The target is a DinB family protein from Mycetocola, and the binder is a 75-residue minibinder.

Target sequence: MQREDPHPTGDEREILVSLLDFHRATILDKTAGLSAAQLGTASTVSTLTLGGLLRHLTFVEDIWFIRRFRGLRVPEPWASAPWSDDPDWELTSAAGFTAERLRGDYLAAIERSRDLLCSADLSALAEVPDQHGTHWNLRGIIAHLIEETARHNGHADIIREALDGVVGE
Starting binder sequence: SPLDPNGNPDFGPGVYSIVAPTPEGEELYHYVVEEARKRRLDLTKKDMYKIYDLWKEKPDWSFEQVLDKYVEMLQ

Structure prediction before any mutation:
Amino acid sequence: MQREDPHPTGDEREILVSLLDFHRATILDKTAGLSAAQLGTASTVSTLTLGGLLRHLTFVEDIWFIRRFRGLRVPEPWASAPWSDDPDWELTSAAGFTAERLRGDYLAAIERSRDLLCSADLSALAEVPDQHGTHWNLRGIIAHLIEETARHNGHADIIREALDGVVGE
Amino acid sequence: SPLDPNGNPDFGPGVYSIVAPTPEGEELYHYVVEEARKRRLDLTKKDMYKIYDLWKEKPDWSFEQVLDKYVEMLQ
């Protein structure tokens, strides 16, 4: 997935999707060429790692688009994960995985999300409500994913700088 | 959760999506949230997952019986 500038003058769908894709590509660029050890390093005061962020964003894609928007069963590995033993499993289970595996899993989740969204109305309501009983519409879900992916790119920028001195967005 | 600032006491959107794959799981989630407020229980994400596992193992128990048993086990 190559990072391209957002489409600021398109229609609502073009604007939202191109901005989400920009941030999806940003975490992929930030993690490219890193070893499993680098991806698993907690380089700041936080326990967050670049590998953990990739796996977490993979989980967020699947939860919001596959489970919440389309009402489909929670995909593996999330459905079978040992959540009662480790409530942060989507972060911690990244340990020891290669860049190829973690980035590949994220790319696959992006493709699952795209396949569901290509013809959907931005006003369409999610099949499954959130924890407060609210059925989000698709534009709201995309806006949330933009927010969450951008926020974690900010975390990734600082983790990467602390890891090996690479800066930039 | 460490990245979701809203993980307490609603346990966050990830927990909900995992424990509410069915109407009954959704009802359990909301029952536990309401009872935790009423009883002033300081439950975590981990507690919600454990309550869900206990409920699955006790299909003849009410939500109240499951929660009461779990709270007893904490003491």
């Amino acid at each position: 997935m190559q990072r391209e500038d957002p489409h600021p003058t398109g229609d609502e769908r073009e604007i939202l999707v191109s901005l989400l894709d920009f941030h999806r590509a940003t975490i992929l660029d930030k993690t490219a060429g890193l070893s499993a050890a680098q991806l698993g390093t907690a380089s700041t005061v936080s326990t967050l790692t670049l590998g953990g962020l990739l796996r977490h964003l993979t989980f967020v894609e699947d939860i919001w688009f596959i489970r919440r928007f389309r009402g489909l069963r929670v995909p593996e590995p999330w459905a079978s994960a040992p959540w009662s033993d480790d409530p942060d499993w989507e972060l911690t289970s990244a340990a020891g995985f290669t860049a190829e595996r973690l980035r590949g899993d994220y790319l696959a989740a992006i493709e699952r999300s795209r396949d569901l969204l290509c013809s959907a109305d931005l006003s369409a309501l999610a099949e499954v409500p959130d924890q407060h009983g609210t059925h989000w519409n698709l534009r709201g879900i995309i806006a949330h994913l933009i927010e969450e992916t951008a926020r974690h790119n900010g975390h990734a920028d600082i983790i990467r700088e602390a890891l090996d001195g690479v800066v930039g967005e | 959760s460490p990245l979701d600032p809203n993980g307490n006491p609603d346990f966050g959107p990830g927990v909900y999506s995992i424990v509410a794959p069915t109407p009954e799981g959704e009802e359990l989630y909301h029952y536990v949230v309401e009872e935790a407020r009423k009883r002033r229980l300081d439950l975590t994400k981990k507690d919600m997952y454990k309550i869900y596992d206990l409920w699955k193992e006790k299909p003849d128990w009410s939500f109240e019986q499951v929660l009461d048993k779990y709270v007893e086990m904490l003491q």

Everything below is computed: the structures are predictions, and each verdict rests on how a structure prediction model scored the interface, not on a laboratory assay.

The first mutant combined three swaps in the binder, Asp10His/Tyr16Phe/Glu26Ile, and was predicted to bind more weakly than the starting design. Asp10, in the N-terminal loop, had hydrogen-bonded to the target's His132. Tyr16, in the first helix, had lain against Pro129, Asp130 and Gln131, while Glu26, in the second helix, had only grazed Pro129. The model could not place the mutant's interface reliably, so there were no new contacts to read. Losing the acid at position 10 may have hurt, but three swaps made together cannot be told apart. The starting design remained the working design.

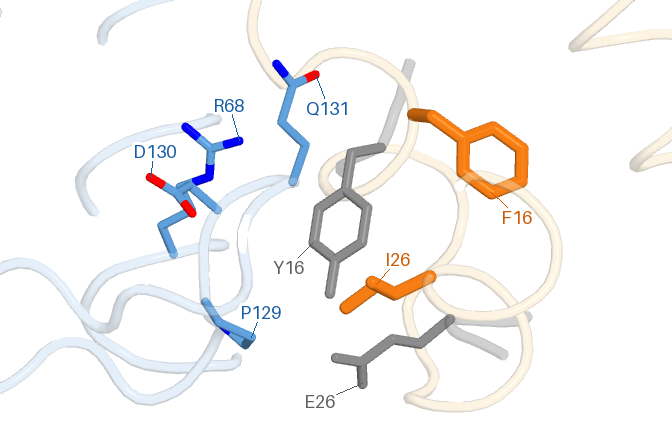
Close-up of Tyr16Phe and Glu26Ile, with the old side chains in gray, the new ones in orange and the target's Arg68, Pro129, Asp130 and Gln131 in blue. Throughout, dashed lines are the polar contacts of just the one model drawn; the discussion ignores those that don't recur across predictions.

Next came Tyr16Phe alone. This mutant was predicted to bind about as tightly as the working design. Phe16 still lay against the target's Asp130 and Gln131, though it lost Pro129, and the binder's Asp10 gave up its hydrogen bond to His132. The ring probably matters more here than the hydroxyl, since phenylalanine keeps the one and drops the other. The result also suggests that the trouble in the first mutant came from position 10, position 26 or the combination. The swap was not carried forward.

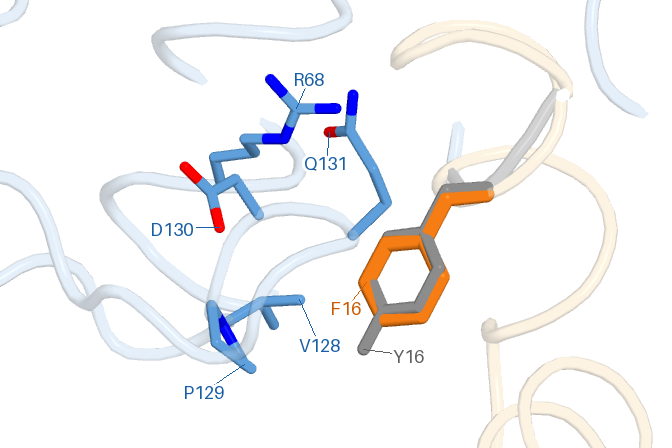
Close-up of Tyr16Phe, with the target's Arg68, Val128, Pro129, Asp130 and Gln131.

The third mutant placed valine at three binder positions, Pro2Val/Asp10Val/Glu26Val. It was predicted to bind more weakly. Pro2, near the start of the chain, had made no lasting contact with the target; Asp10 had held His132, and Glu26 had touched Pro129 lightly. Again the predicted interface was too uncertain to show what replaced them. Valine can neither carry a charge nor hydrogen-bond through its side chain, which may explain part of the loss, but the blame cannot be divided among the three. The working design stood.

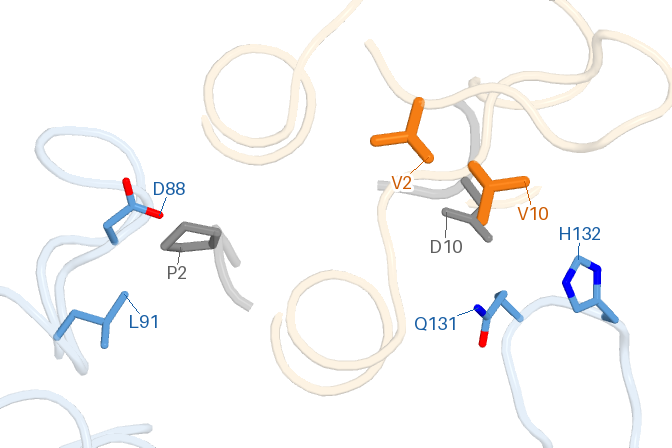
Close-up of Asp10Val and Pro2Val, with the target's Asp88, Leu91, Gln131 and His132.

Leu3Phe/Tyr16Gln/Tyr49Val followed, and this mutant too was predicted to bind more weakly than the working design. Leu3, in the N-terminal loop, had no steady partner on the target. Tyr16 had covered Pro129, Asp130 and Gln131, and Tyr49, in the third helix, had rested on Trp83, Ser84 and Pro87. No dependable contacts emerged for the replacements. Two aromatic rings disappeared from the interface at once, a plausible reason for the drop, although this mutant alone could not show which one mattered. None of its swaps was kept.

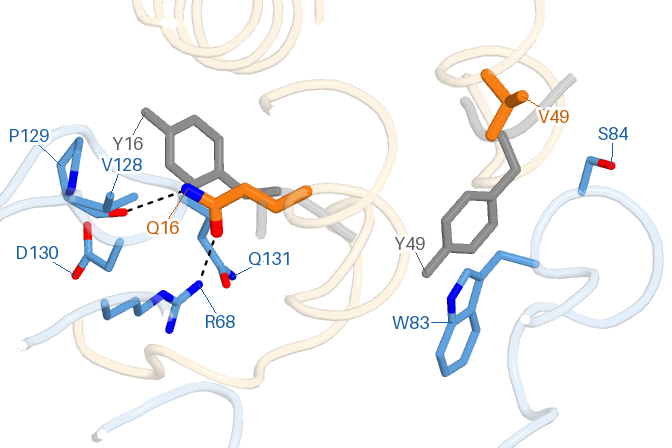
Close-up of Tyr16Gln and Tyr49Val, with the target's Arg68, Trp83, Ser84, Val128, Pro129, Asp130 and Gln131.

Tyr49Arg then tested one of those positions by itself, and the mutant was predicted to bind more weakly. The tyrosine's place against the target's Trp83, Ser84 and Pro87 was not taken over by arginine in any pose the model trusted. A charged, non-aromatic side chain is probably a poor substitute beside a tryptophan and a proline. Tyrosine stayed at position 49.

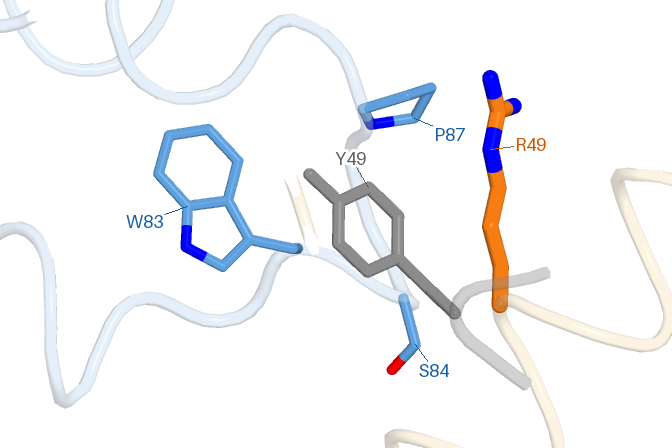
Close-up of Tyr49Arg, with the target's Trp83, Ser84 and Pro87.

The sixth mutant carried Leu3Tyr/Asp10Gly/Glu26Ala, and it was predicted to bind more weakly than the working design. Leu3 had contributed no steady contact, so the lost interactions were Asp10's with the target's His132 and the slight touch of Glu26 on Pro129. Glycine has no side chain to replace the aspartate's, and alanine is small and uncharged, but the model offered no reliable interface from which to apportion the loss. The starting sequence was still the one to build on.

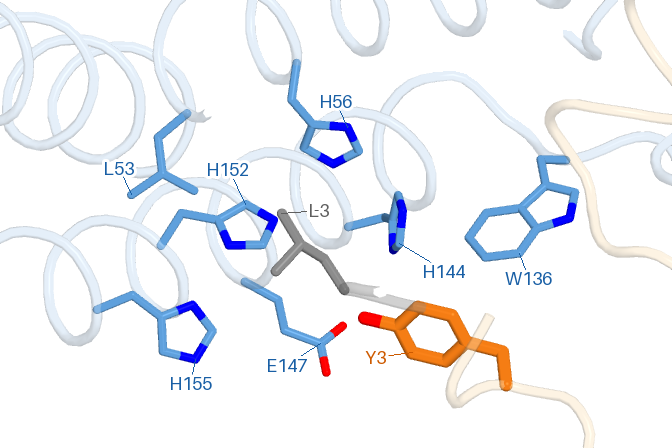
Close-up of Leu3Tyr, the mutant laid onto the earlier design's pose, with nearby target residues including Leu53, His56, Trp136, His144 and Glu147.

Another triple mutant, Ser17Glu/Pro21Asp/Glu27Gln, changed two positions in the first helix and one in the second. It was predicted to bind far more tightly, and it became the working design with all three swaps carried forward. Ser17 had touched the target's Ile63 and hydrogen-bonded to Arg68; Glu17 kept Ile63, reached Arg67 as well, and formed a salt bridge with Arg68. Pro21 had offered only a backbone hydrogen bond to Arg67, whereas Asp21 made salt bridges with Arg67 and Arg73 and also engaged Val74. Position 27 had no steady target contact before or after. The gain came despite the loss of Asp10's hydrogen bond to His132 and of Pro13's contacts with Arg68 and Gln131. Two new acids facing a cluster of arginines are the likely reason, though this mutant does not show how much each contributed.

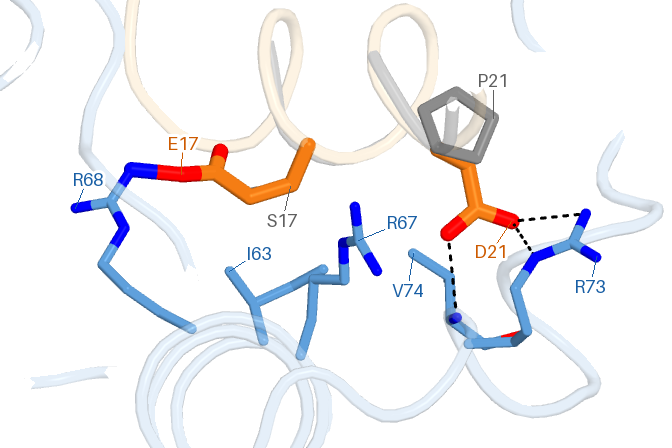
Close-up of Ser17Glu and Pro21Asp, with the target's Ile63, Arg67, Arg68, Arg73 and Val74.

On this new background, Asp21Glu lengthened one of the acids. The mutant was predicted to bind about as tightly as the working design. Glu21 kept the salt bridge with the target's Arg73 but lost the one with Arg67, along with the contacts to Val74. Retaining the negative charge near Arg73 may have been enough to hold the prediction level. Aspartate remained in place.

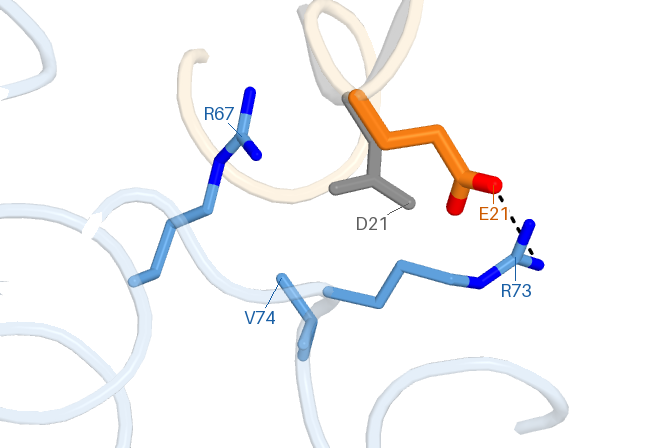
Close-up of Asp21Glu, with the target's Arg67, Arg73 and Val74.

Glu26Trp tested the second helix on its own, and this mutant was predicted to bind more weakly. Glu26 had made only a slight contact with the target's Pro129, and Trp26 made no steady one. So the large ring gained nothing visible at the interface, but the loss of so minor a contact does not really explain the result. Glu26 was retained.

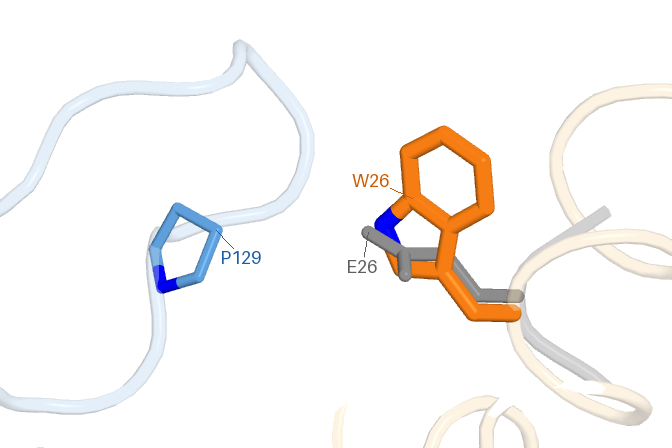
Close-up of Glu26Trp, with the target's Pro129.

With Glu17Leu/Ile18Val/Lys50Gln, the mutant was predicted to bind far more weakly than the working design. Leu17 still touched the target's Ile63, Arg67 and Arg68 but lost the salt bridge with Arg68. Val18, a smaller side chain than isoleucine, kept Trp83 and lost Trp78. In the third helix, Lys50 had only brushed Ser84, while Gln50 lay against it and hydrogen-bonded to its backbone. That local gain did not rescue the mutant. Removing an acid beside arginines is a likely contributor, but the three effects were not separated. All three swaps were dropped.

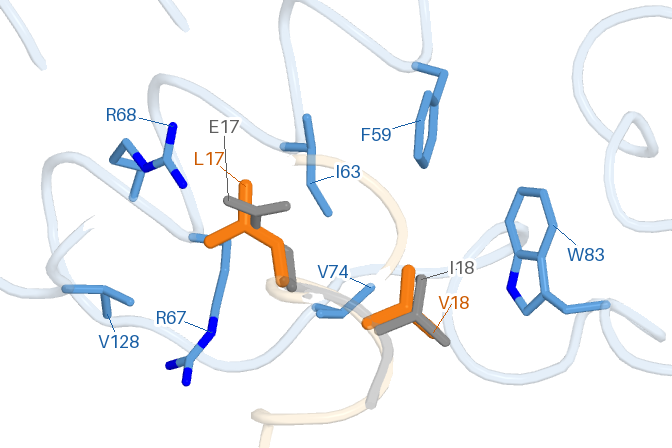
Close-up of Glu17Leu and Ile18Val, with the target's Phe59, Ile63, Arg67, Arg68, Val74, Trp83 and Val128.

Glu17Leu appeared again in Glu17Leu/Asp42Ser/Leu74Lys, a mutant predicted to bind more weakly. Leu17 kept its contacts with the target's Ile63, Arg67 and Arg68 and added Val128, and the binder's Ile18 newly reached Val74, yet the salt bridge to Arg68 was gone. Asp42, in a loop, and Leu74, near the C-terminus, had no steady target contact before or after their swaps. The lost charge pairing is therefore the most visible candidate, though not an isolated one. The working design was unchanged.

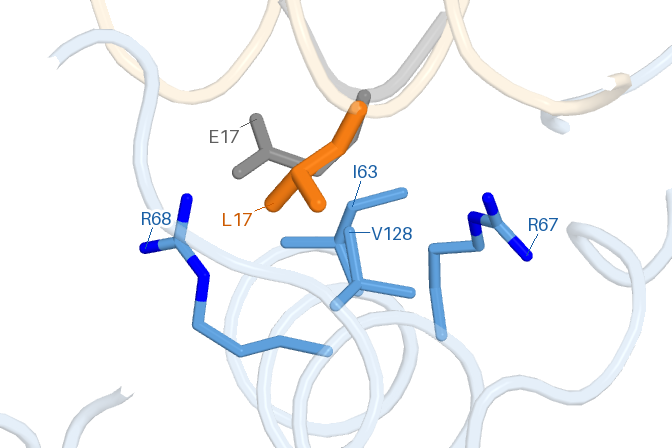
Close-up of Glu17Leu, with the target's Ile63, Arg67, Arg68 and Val128.

Asp21Gly removed the other acid's side chain altogether, and the mutant was predicted to bind more weakly. Both salt bridges, to the target's Arg67 and Arg73, disappeared, leaving a backbone-to-backbone hydrogen bond with Val74. Farther away, the binder's Lys45 lost its hydrogen bond to the backbone of Pro87. Glycine cannot supply a negative charge for the arginines, which probably accounts for much of the drop. Asp21 stayed.

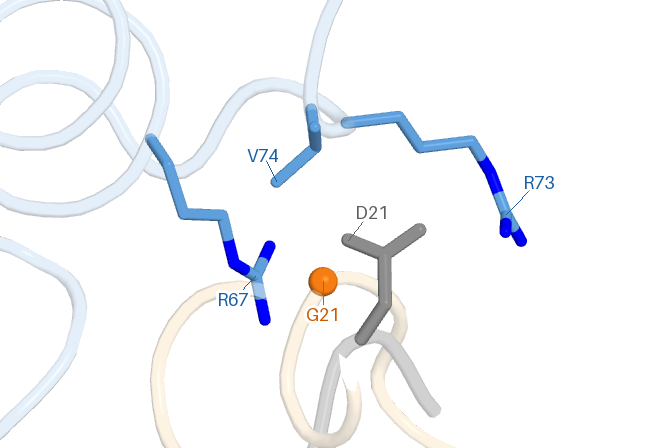
Close-up of Asp21Gly, with the target's Arg67, Arg73 and Val74.

Tyr49Phe returned to the third helix. This mutant was predicted to bind about as tightly as the working design, and Phe49 touched the same target residues as the tyrosine had: Trp83, Ser84 and Pro87. The hydroxyl therefore seems dispensable at this position, while the aromatic ring keeps the contacts. With no gain to bank, tyrosine was left where it was.

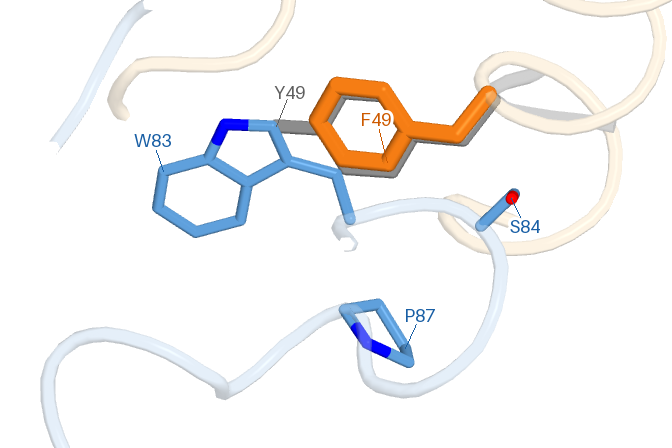
Close-up of Tyr49Phe, with the target's Trp83, Ser84 and Pro87.

Tyr49Asp put an acid at the same position, and the mutant was predicted to bind far more weakly. The model gave no trustworthy placement for Asp49 against the target's Trp83, Ser84 and Pro87. A small, charged side chain probably cannot replace the broad, mostly nonpolar surface of an aromatic ring. The swap was discarded.

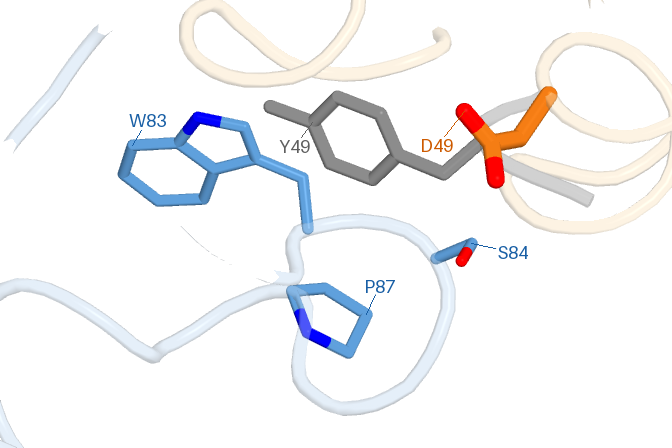
Close-up of Tyr49Asp, with the target's Trp83, Ser84 and Pro87.

In the second helix, Tyr29Glu produced a mutant predicted to bind far more weakly than the working design. Tyr29 had rested against the target's Gln131, and no reliable pose showed what Glu29 did instead. Losing the aromatic ring may be the cause, although one contact with Gln131 seems a modest basis for so large a fall. Tyr29 was kept.

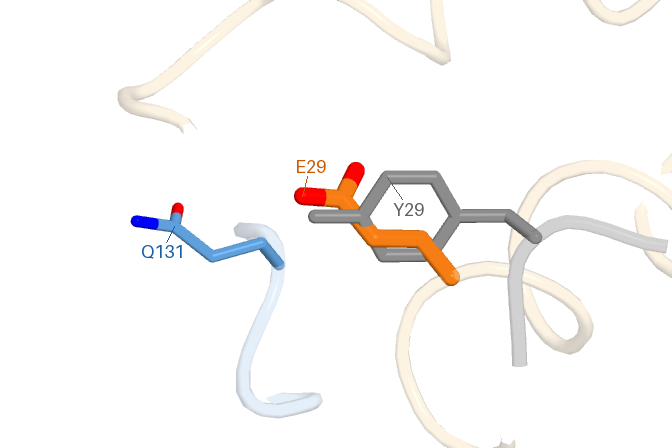
Close-up of Tyr29Glu, with the target's Gln131.

Glu17Leu was then made alone, and the mutant was predicted to bind more weakly. Leu17 held on to the target's Ile63, Arg67 and Arg68 without the salt bridge to Arg68. Ile18 gained Val74, and Lys45 lost its hydrogen bond to the backbone of Pro87. Since the contacts around position 17 otherwise persisted, the missing charge is the likeliest reason. This single swap also supports the view that Glu17Leu contributed to the losses in the two earlier combinations. Glu17 remained.

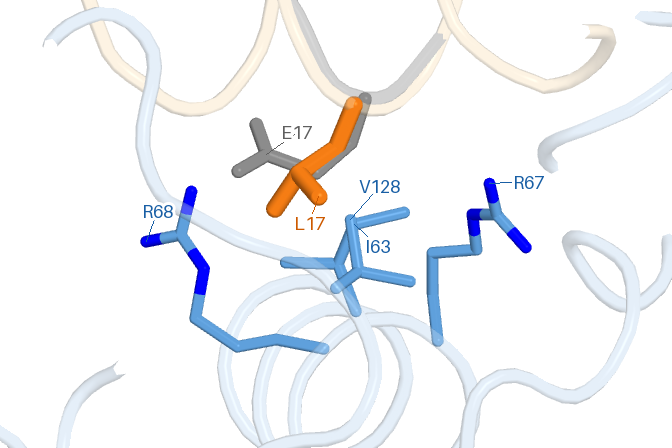
Close-up of Glu17Leu as a single swap, with the target's Ile63, Arg67, Arg68 and Val128.

Pro13Glu changed the loop just before the first helix. The mutant was predicted to bind more tightly, and it became the working design. Pro13 had no steady target contact on this background, whereas Glu13 hydrogen-bonded to the target's Trp64 and His144. Asp21 also gained a backbone hydrogen bond to Arg73. A polar side chain that finds two partners is a reasonable explanation, even though Glu13 sits near the target's Glu148, whose like charge is probably unfavorable.

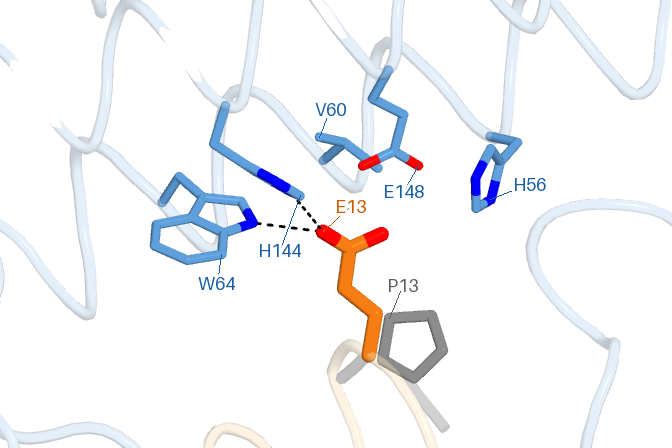
Close-up of Pro13Glu, with the target's His56, Val60, Trp64, His144 and Glu148.

Leu74Lys was tried by itself near the C-terminus, and this mutant was predicted to bind about as tightly as the working design. Neither leucine nor lysine made a steady contact with the target, which fits the lack of change. Leu74 stayed.

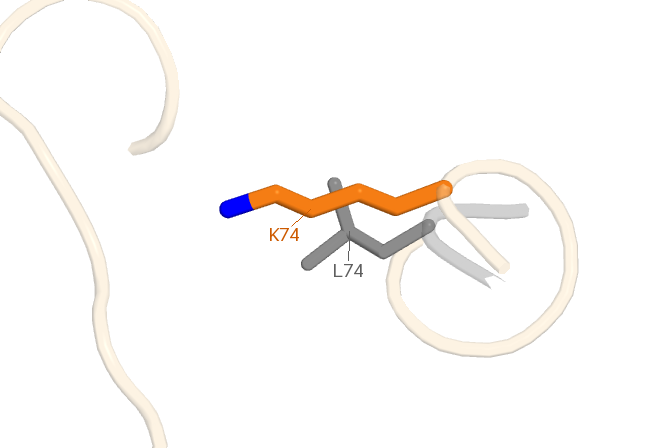
Close-up of Leu74Lys, where no target residue is close enough to be drawn.

The best design overall was therefore the Pro13Glu mutant, which also carries Ser17Glu, Pro21Asp and Glu27Gln, and it was predicted to bind far more tightly than the starting design.

Final binder sequence: SPLDPNGNPDFGEGVYEIVADTPEGEQLYHYVVEEARKRRLDLTKKDMYKIYDLWKEKPDWSFEQVLDKYVEMLQ

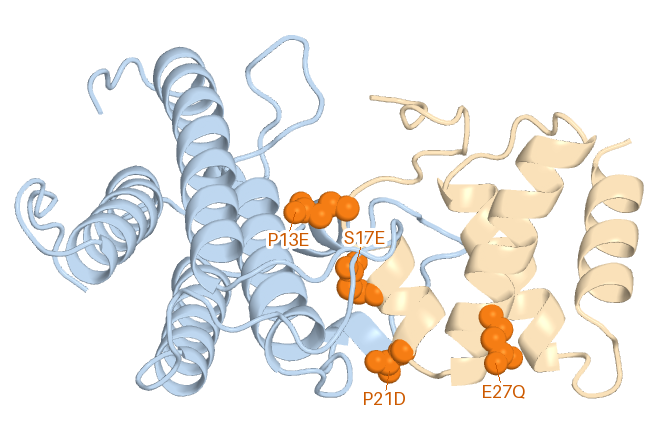
The whole final complex, with the target in pale blue, the binder in pale orange and the side chains that differ from the start shown as orange spheres.

For this target, the predictions favor acids on the binder's first helix, facing the target's arginines. Position 17 wants glutamate: leucine kept most of the local contacts but lost the salt bridge to Arg68, and the prediction weakened. Position 21 wants a negative charge near Arg67 and Arg73; aspartate and glutamate were nearly equivalent, while glycine was worse. Just before that helix, glutamate at position 13 is favored over proline, with hydrogen bonds to Trp64 and His144 outweighing the nearby Glu148.

On the third helix, position 49 calls for an aromatic side chain against Trp83, Ser84 and Pro87. Tyrosine and phenylalanine served equally well, whereas arginine and aspartate did not; valine failed only in company with other swaps. Position 16 also tolerates phenylalanine, and its glutamine result is similarly entangled. At position 29, tyrosine is much preferred to glutamate, the only alternative tried.

Some lessons remain less certain. Tryptophan at position 26 is best avoided, though the contacts do not say why. Every replacement of Asp10 came with a change at Glu26, so neither can be blamed alone, and Asp10's hydrogen bond to His132 was lost in other mutants without a predicted penalty. Ile18, against Trp78 and Trp83, and Lys45, paired with Asp88 and touching Pro87, look useful in the model, but neither was tested by itself. Leu74, out of the target's reach, offers little to gain from the one swap tried. Above all, the predictions advise against giving up acids beside the arginines or the aromatic ring beside Trp83.